# Changes to a minibinder against an inhibitor I9 domain

A glutamate stood out among the largely aromatic and aliphatic strand residues of the target site, on the inhibitor I9 domain of subtilisin-like protease 12 from Arthroderma gypseum. All structures and effects on binding reported here were calculated, and none was measured.

Target sequence: YIVVMKNGVSSHQFSSHVRWLKRAHRRNLAKRVAPFTEGLSSTWDIAGWQAYSGSFDKDTIQEILNHENVEFVEPNREMKA

Starting minibinder, 86 residues: SEEERLRARVMAQLLYFLQEKAKEAKKNGETDVEKVFLKAMDEFFAQNAKAGAYGLSPQEWAKMREEFENDPKFQAIFKALVKQFQ

Here is the predicted structure of the unmutated complex.
Amino acid sequence: YIVVMKNGVSSHQFSSHVRWLKRAHRRNLAKRVAPFTEGLSSTWDIAGWQAYSGSFDKDTIQEILNHENVEFVEPNREMKA
Amino acid sequence: SEEERLRARVMAQLLYFLQEKAKEAKKNGETDVEKVFLKAMDEFFAQNAKAGAYGLSPQEWAKMREEFENDPKFQAIFKALVKQFQ
Repeated sequence: YIVVMKNGVSSHQFSSHVRWLKRAHRRNLAKRVAPFTEGLSSTWDIAGWQAYSGSFDKDTIQEILNHENVEFVEPNREMKA
Repeated sequence: SEEERLRARVMAQLLYFLQEKAKEAKKNGETDVEKVFLKAMDEFFAQNAKAGAYGLSPQEWAKMREEFENDPKFQAIFKALVKQFQ
């Protein structure tokens, strides 16, 4: 998954979101016997564009989608030849 | 607008693809990060155009690439990514 933040989100708000995300993912993994997801992989805070990538369980994805500062969540696509 | 949302989704996929290519190139000892990114741009747009991704024609993909290349926001992000991986 790739998670893209709304325009105008500050670096402080983005950092707070990422910290919340790490806690939410850990919490949701601890609740389940479901397969392991690795969680956060990369973050980007570049020229007003803020996003991150990672592998998250269904409950974590739903919480991310409901978050005030998230614009959209994009599933990763295989692009390699 | 729907077109703006599609462009944002494509930009996210493109930036993810560029970073994955840079990681792979660095692992293989490549030091010219900008060259790696330019080649990856060619690959990304060619593969999506060939696949008809998002239901867009090859001509629509070529237009979208030009729009990104001329977008000051994308230019700034591209330059920052080059610095990050150098």

The binder's first helix lay across the target's sheet. Binder Arg9 and Gln13, with Tyr54 from a loop, engaged that glutamate, Glu74. Other first-helix residues met target Ile2, Trp44, Trp49 and Phe72, while the fourth helix covered target Ile46 and Trp49. Each step was made on, and compared with, the parent sequence, meaning the best design up to that point. Changes were carried forward only where stated.

Step 1. Gln13→Leu + Tyr16→His + Ile77→Ala lowered predicted affinity, and the binder could not be placed reliably. Leucine could not reproduce binder Gln13's hydrogen bonds to target Glu74 and the Pro75 backbone. The other changes shrank side chains that had covered target Ile2 and Trp44, and Ile46 and Trp49, respectively. Any of these could have contributed.

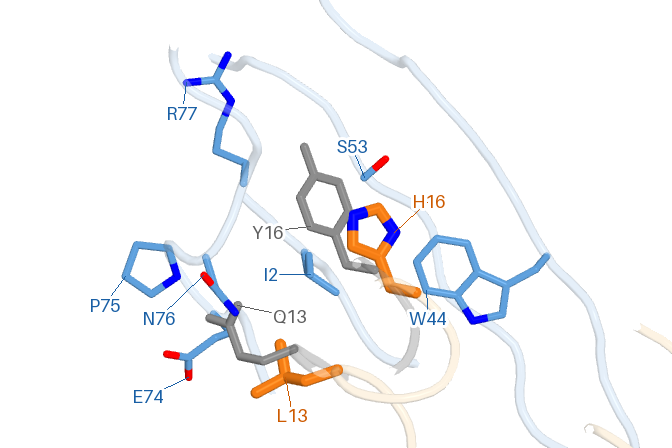
Gln13→Leu and Tyr16→His are shown with old side chains in gray, new ones in orange, and target residues, including Ile2, Trp44 and Glu74, in blue. These views use one predicted model apiece and draw its polar contacts as dashes; a bond that most other predictions lack is treated as absent in the text.

Step 2. Gln13→Arg + Lys27→Ala + Gln47→Glu left predicted binding about the same. Binder Arg13 formed a salt bridge with target Glu74, kept the bond to the Pro75 backbone and reached Met79. Neither of the other new residues held a steady contact. Binder Lys23 lost its hydrogen bond to target Ser42, so gains and losses may have balanced.

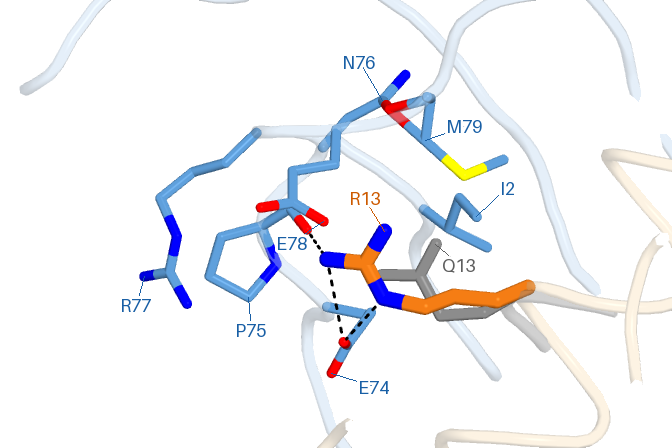
Gln13→Arg is shown beside target Glu74, Pro75 and Met79.

Step 3. Gln19→His was predicted to bind better and became the parent sequence. Like glutamine, this first-helix histidine lay against target Trp44 and hydrogen-bonded to it, while binder Lys23 lost its bond to target Ser42. No added contact explained the gain, although a rigid ring may have fitted the indole better than a flexible amide.

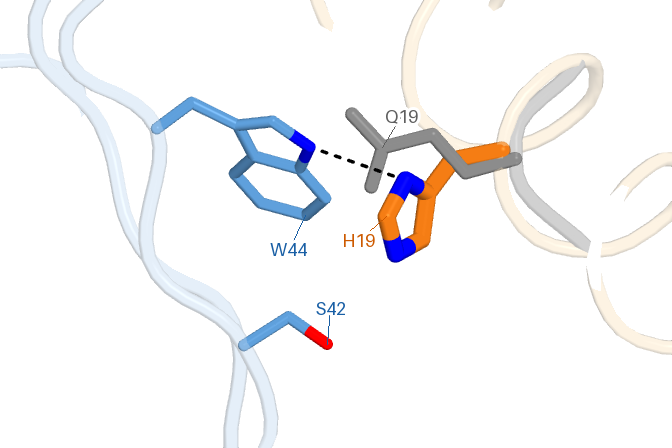
Gln19→His is shown with target Ser42 and Trp44.

Step 4. With Tyr16→Ser, predicted binding was weaker. The first-helix tyrosine had spanned target Ile2, Ser53 and Asn76, whereas serine met only target Trp44. Binder Gln13 also lost its hydrogen bond to target Glu74. Serine was probably too short to cover the hydrophobic surface at target Ile2.

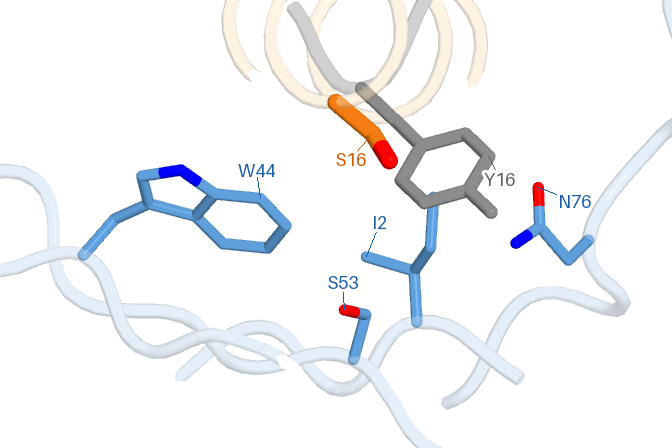
Tyr16→Ser appears among target Ile2, Trp44, Ser53 and Asn76.

Step 5. Ala8→Glu was disfavored by the calculation. The first-helix glutamate still rested on target Phe72 but brought its negative charge near target Glu71, a likely source of repulsion. Farther along the helix, binder His19 lost its hydrogen bond to target Trp44.

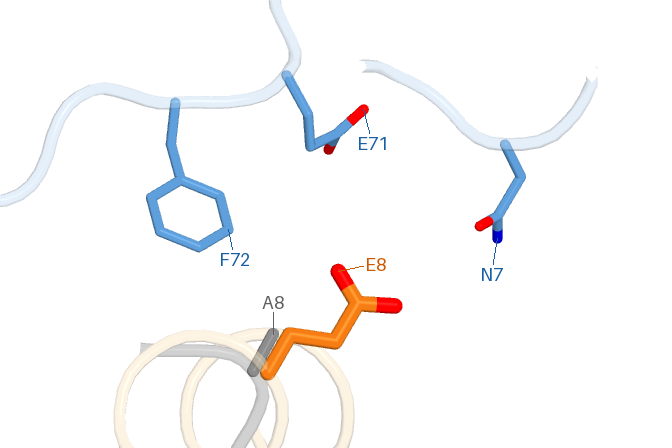
Ala8→Glu is drawn with target Asn7, Glu71 and Phe72.

Step 6. Glu3→Tyr + Tyr16→Asn + Lys21→Gln gave much higher predicted affinity, and all three first-helix changes were carried forward. Binder Asn16 kept tyrosine's contact with target Ile2 and exchanged Ser53 and Asn76 for Trp44. Binder positions 3 and 21 had no steady contact before or after. Asparagine may have offered a compact fit with more reach than serine, but its contribution was not isolated.

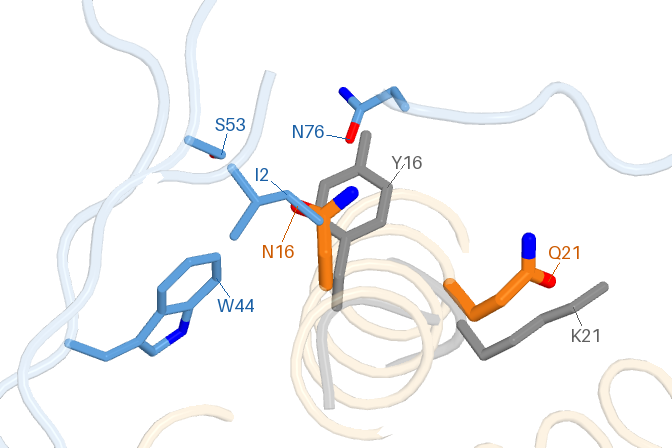
Tyr16→Asn and Lys21→Gln are shown with target Ile2, Trp44, Ser53 and Asn76.

Step 7. Ala8→Trp + Phe17→Trp + Tyr54→Ser was predicted to bind far worse, and no dependable complex emerged. In the parent sequence, binder Ala8 had touched target Phe72, Phe17 had touched target Met79, and Tyr54 had engaged target Glu74 and Arg77. Crowding by the tryptophans and the short reach of serine were both plausible causes.

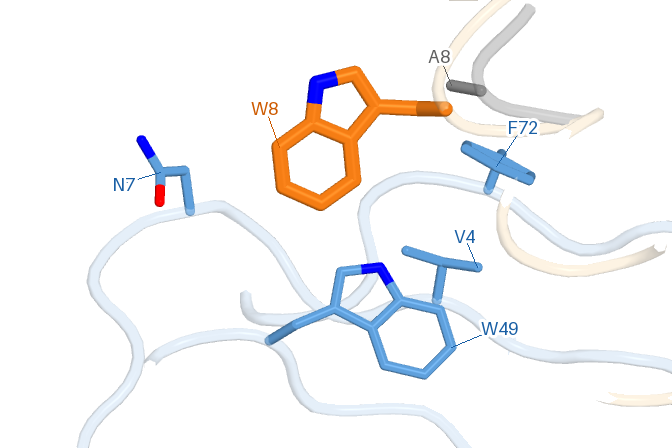
Ala8→Trp appears with target Val4, Asn7, Trp49 and Phe72.

Step 8. Gln47→Trp made no appreciable difference to predicted affinity. The second-helix glutamine had lain against target Met79 and Lys80 and hydrogen-bonded to the latter's backbone. Tryptophan instead covered target Arg77 and Met79, and binder Gln13 lost its bond to the target's Pro75 backbone. The new packing may only have offset the lost bonds.

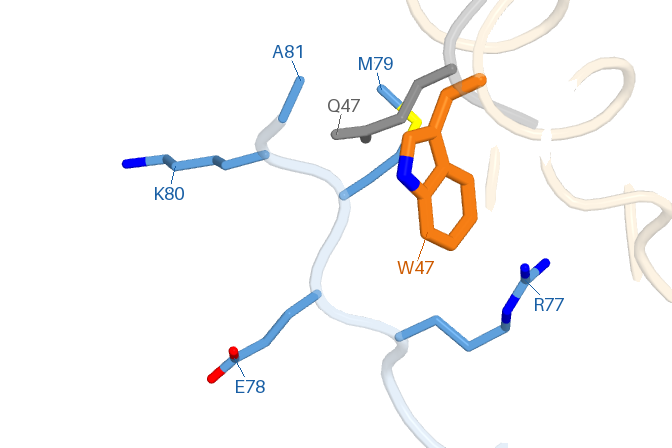
Gln47→Trp is shown along target Arg77 through Ala81.

Step 9. Phe44→Gln weakened predicted binding. This second-helix position still contacted target Met79, but binder Phe17 and Gln47 no longer did, and new contacts from binder Gln13 did not compensate. The phenyl ring probably helped organize a hydrophobic cradle for the methionine.

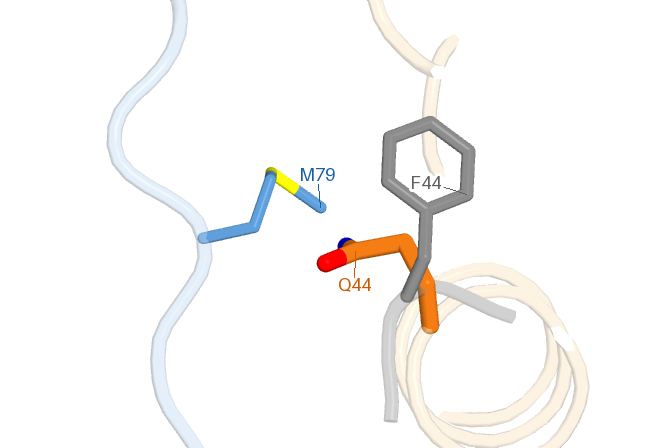
Phe44→Gln is drawn beside target Met79.

Step 10. After Trp61→Leu, predicted affinity was lower. Neither residue at this third-helix position touched the target consistently. However, hydrogen bonds were lost from binder Tyr54 to target Glu74 and from binder Gln47 to the target's Lys80 backbone. The tryptophan may therefore have supported the interface from within the binder's fold.

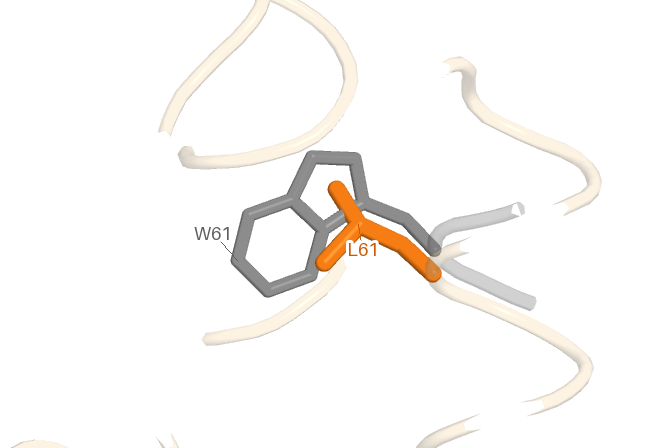
Trp61→Leu is shown with no target residue near enough to draw.

Step 11. Ala12→Thr was strongly disfavored by the calculation, which left the binder's position uncertain. The first-helix alanine had sat against target Ile2 and Phe72. The size of the loss from this single change suggested that the space between helix and sheet could not accept a larger, branched, partly polar side chain.

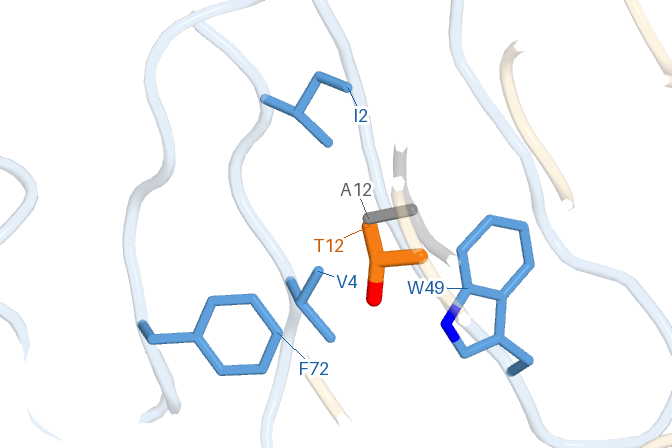
Ala12→Thr appears among target Ile2, Val4, Trp49 and Phe72.

Step 12. Ala8→Glu + Arg9→Val + Ala76→Tyr made predicted binding much weaker, with no trustworthy bound arrangement. Valine could not replace binder Arg9's salt bridge to target Glu74, and tyrosine added bulk where binder Ala76 had grazed target Ile46 and Ala47. Since Ala8→Glu alone had cost less, one or both of these probably deepened the loss.

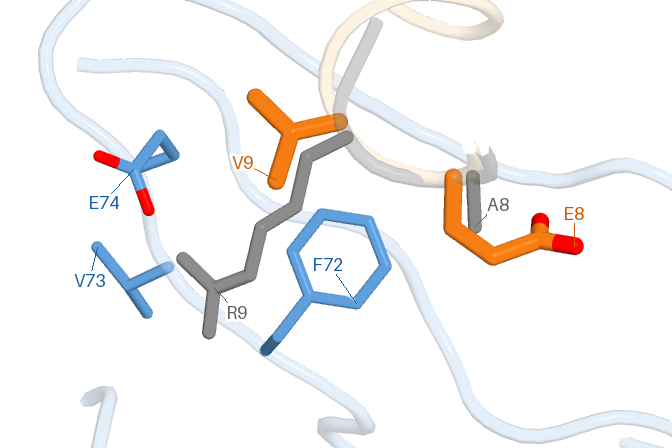
Arg9→Val and Ala8→Glu are shown with target Phe72, Val73 and Glu74.

Step 13. For Gln13→Arg + Phe37→Ala + Gln47→Glu, predicted affinity was far lower. Binder Arg13 formed salt bridges with target Glu74 and Glu78, but binder positions 17, 44 and 47 all lost hold of target Met79. Binder Phe37 had made no steady target contact. Because the other two changes had been tolerated in step 2, lost internal packing at position 37 was a possible cause, although the parent sequence had since changed.

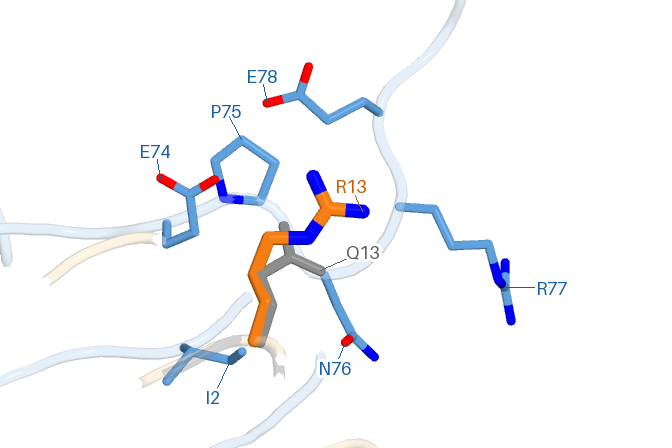
Gln13→Arg is drawn with target Ile2 and Glu74 through Glu78.

Step 14. Ala8→Tyr + Arg9→Asn was predicted to bind much worse, and the modelled placement was unreliable. Both original residues had rested on target Phe72. Tyrosine may have crowded that ring, while the short, neutral asparagine could not form a salt bridge with target Glu74. The two effects were not separated.

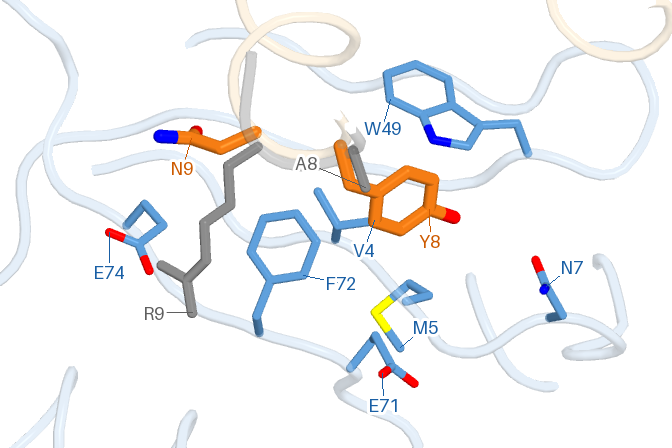
Ala8→Tyr and Arg9→Asn appear with target Trp49, Glu71, Phe72 and Glu74.

Step 15. Met11→Gln + Ala80→Gly was favored by the calculation and became the parent sequence. Binder Gln11 in the first helix and Gly80 in the fourth only brushed target Trp49 and Ile46, respectively, where their predecessors had packed. Binder Lys73 also lost contact with target Trp49. These lighter contacts did not explain the improvement.

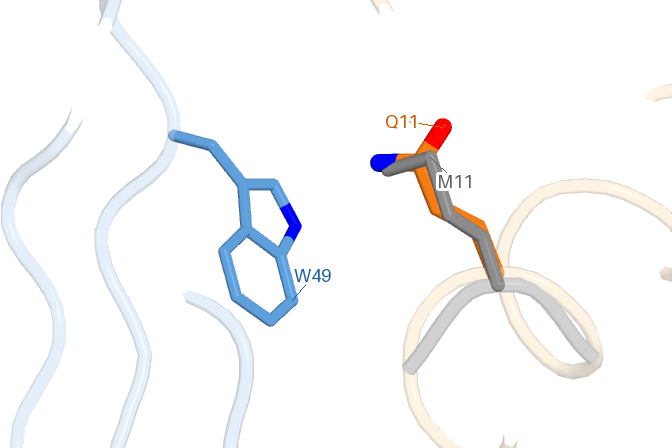
Met11→Gln is shown beside target Trp49.

Step 16. With Arg9→Asn + Phe44→Tyr + Ile77→Met, predicted binding was far weaker, and the complex could not be modelled with confidence. The changes removed the positive charge facing target Glu74, added a hydroxyl near target Met79 and reshaped a side chain covering target Ile46 and Trp49. Loss of binder Arg9 was shared with steps 12 and 14, making it a likely but unproven cause.

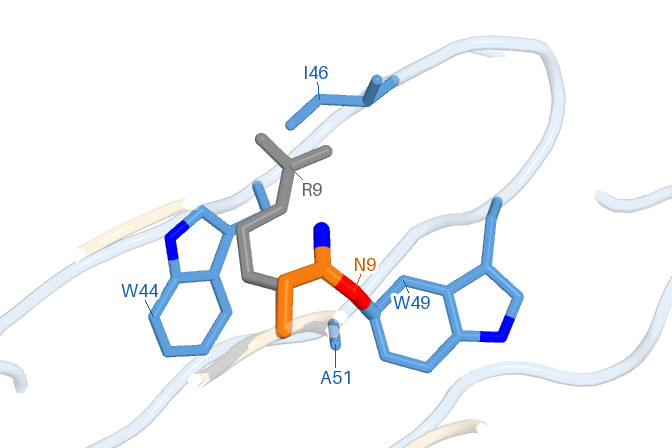
Arg9→Asn is shown with target Trp44, Ile46, Trp49 and Ala51, with the old binder superposed on the new pose.

Step 17. Tyr54→Gln + Leu81→Met resulted in lower predicted affinity. In the binder's loop, glutamine kept neither tyrosine's hydrogen bond to target Glu74 nor its packing against target Arg77. Binder Met81 reached target Trp44 as well as Ile46, but binder Ile77 lost contact with the latter. The losses probably outweighed methionine's extra reach.

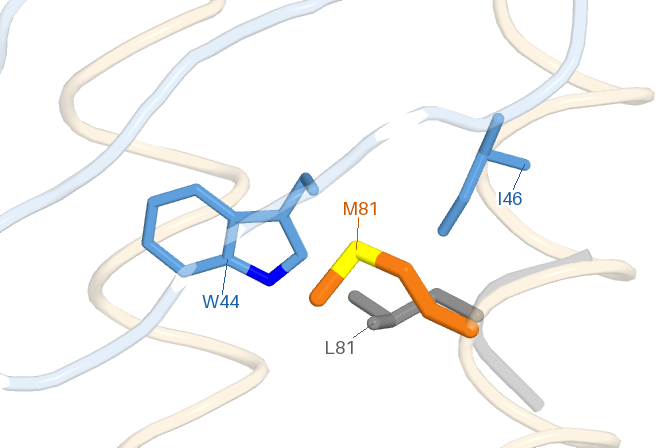
Leu81→Met is drawn with target Trp44 and Ile46.

Step 18. Gln47→Glu + Asn48→Leu was predicted to bind about as well as the parent sequence. In the second helix, position 47 gave up target Met79 and placed a like charge near target Glu78, while leucine skimmed the methionine as asparagine had. New contacts elsewhere, including binder Ala51 against target Lys80, may have compensated.

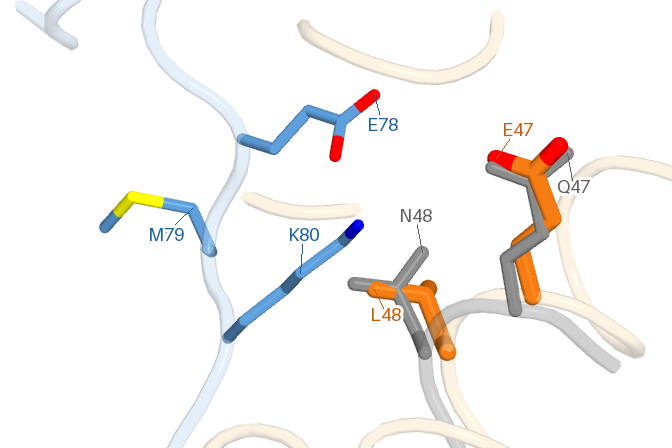
Gln47→Glu and Asn48→Leu appear with target Glu78, Met79 and Lys80.

Step 19. Ala8→Pro + Gln13→Arg led to weaker predicted binding. Proline still touched target Phe72 but may have distorted the first helix, since binder Ala12 lost that contact. Binder Arg13 paired with target Glu74 yet lay near the positive target Arg77. Binder Phe44 and Gln47 also parted from target Met79.

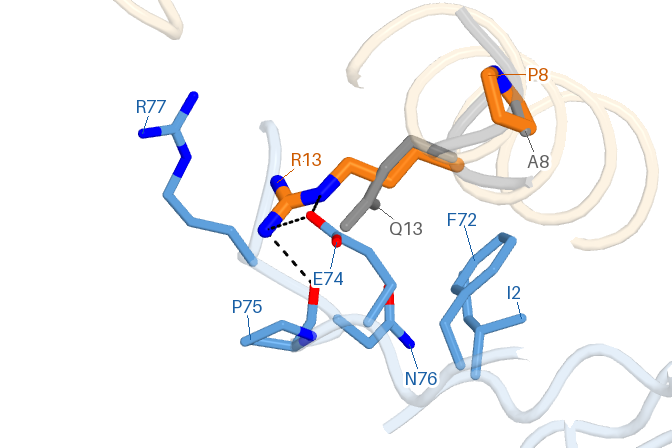
Gln13→Arg and Ala8→Pro are shown with target Phe72, Glu74, Pro75 and Arg77.

The best design was the product of step 15, and its predicted affinity was far higher than that of the starting binder. It carried Glu3→Tyr + Met11→Gln + Tyr16→Asn + Gln19→His + Lys21→Gln + Ala80→Gly, and its interface was modelled with confidence.

Final sequence: SEYERLRARVQAQLLNFLHEQAKEAKKNGETDVEKVFLKAMDEFFAQNAKAGAYGLSPQEWAKMREEFENDPKFQAIFKGLVKQFQ

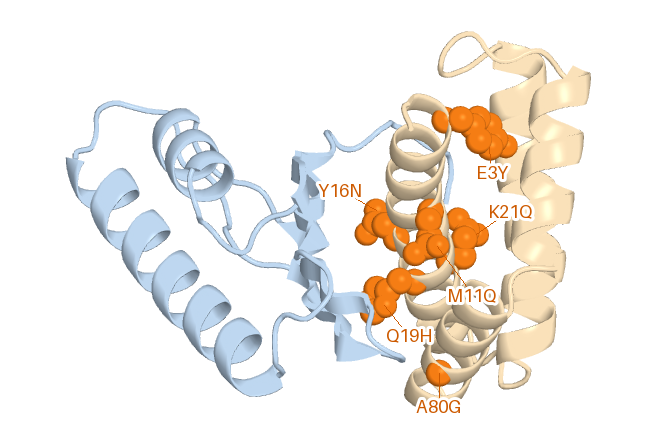
The final complex is shown with the target in pale blue, the binder in pale orange, and side chains that differ from the start as orange spheres.

Overall, the predictions favored a helix lying close against the target's sheet, with alanine at binder positions 8 and 12 over target Phe72 and, for position 12, Ile2. Around target Glu74 they favored a salt bridge from binder Arg9 and hydrogen bonds from Gln13 and Tyr54. A second arginine at position 13 brought no evident gain. Target Trp44 was best matched by histidine at binder position 19, alongside a compact asparagine at 16 that still reached target Ile2, although the asparagine was tested only in combination.

The favored design also kept hydrophobic cover on both flanks: binder Phe17 and Phe44 on target Met79, and binder Leu15, Ile77 and Leu81 over the target's Ile46 and Trp49 patch. Binder position 47 was comparatively tolerant. Single changes to the binder argued against glutamate at 8, threonine at 12, serine at 16, a polar replacement for Phe44, and trimming Trp61 despite its lack of steady target contact. With less certainty, because changes were combined, the predictions also disfavored bulky rings or proline at position 8 and the removal of binder Arg9, Phe37 or Tyr54.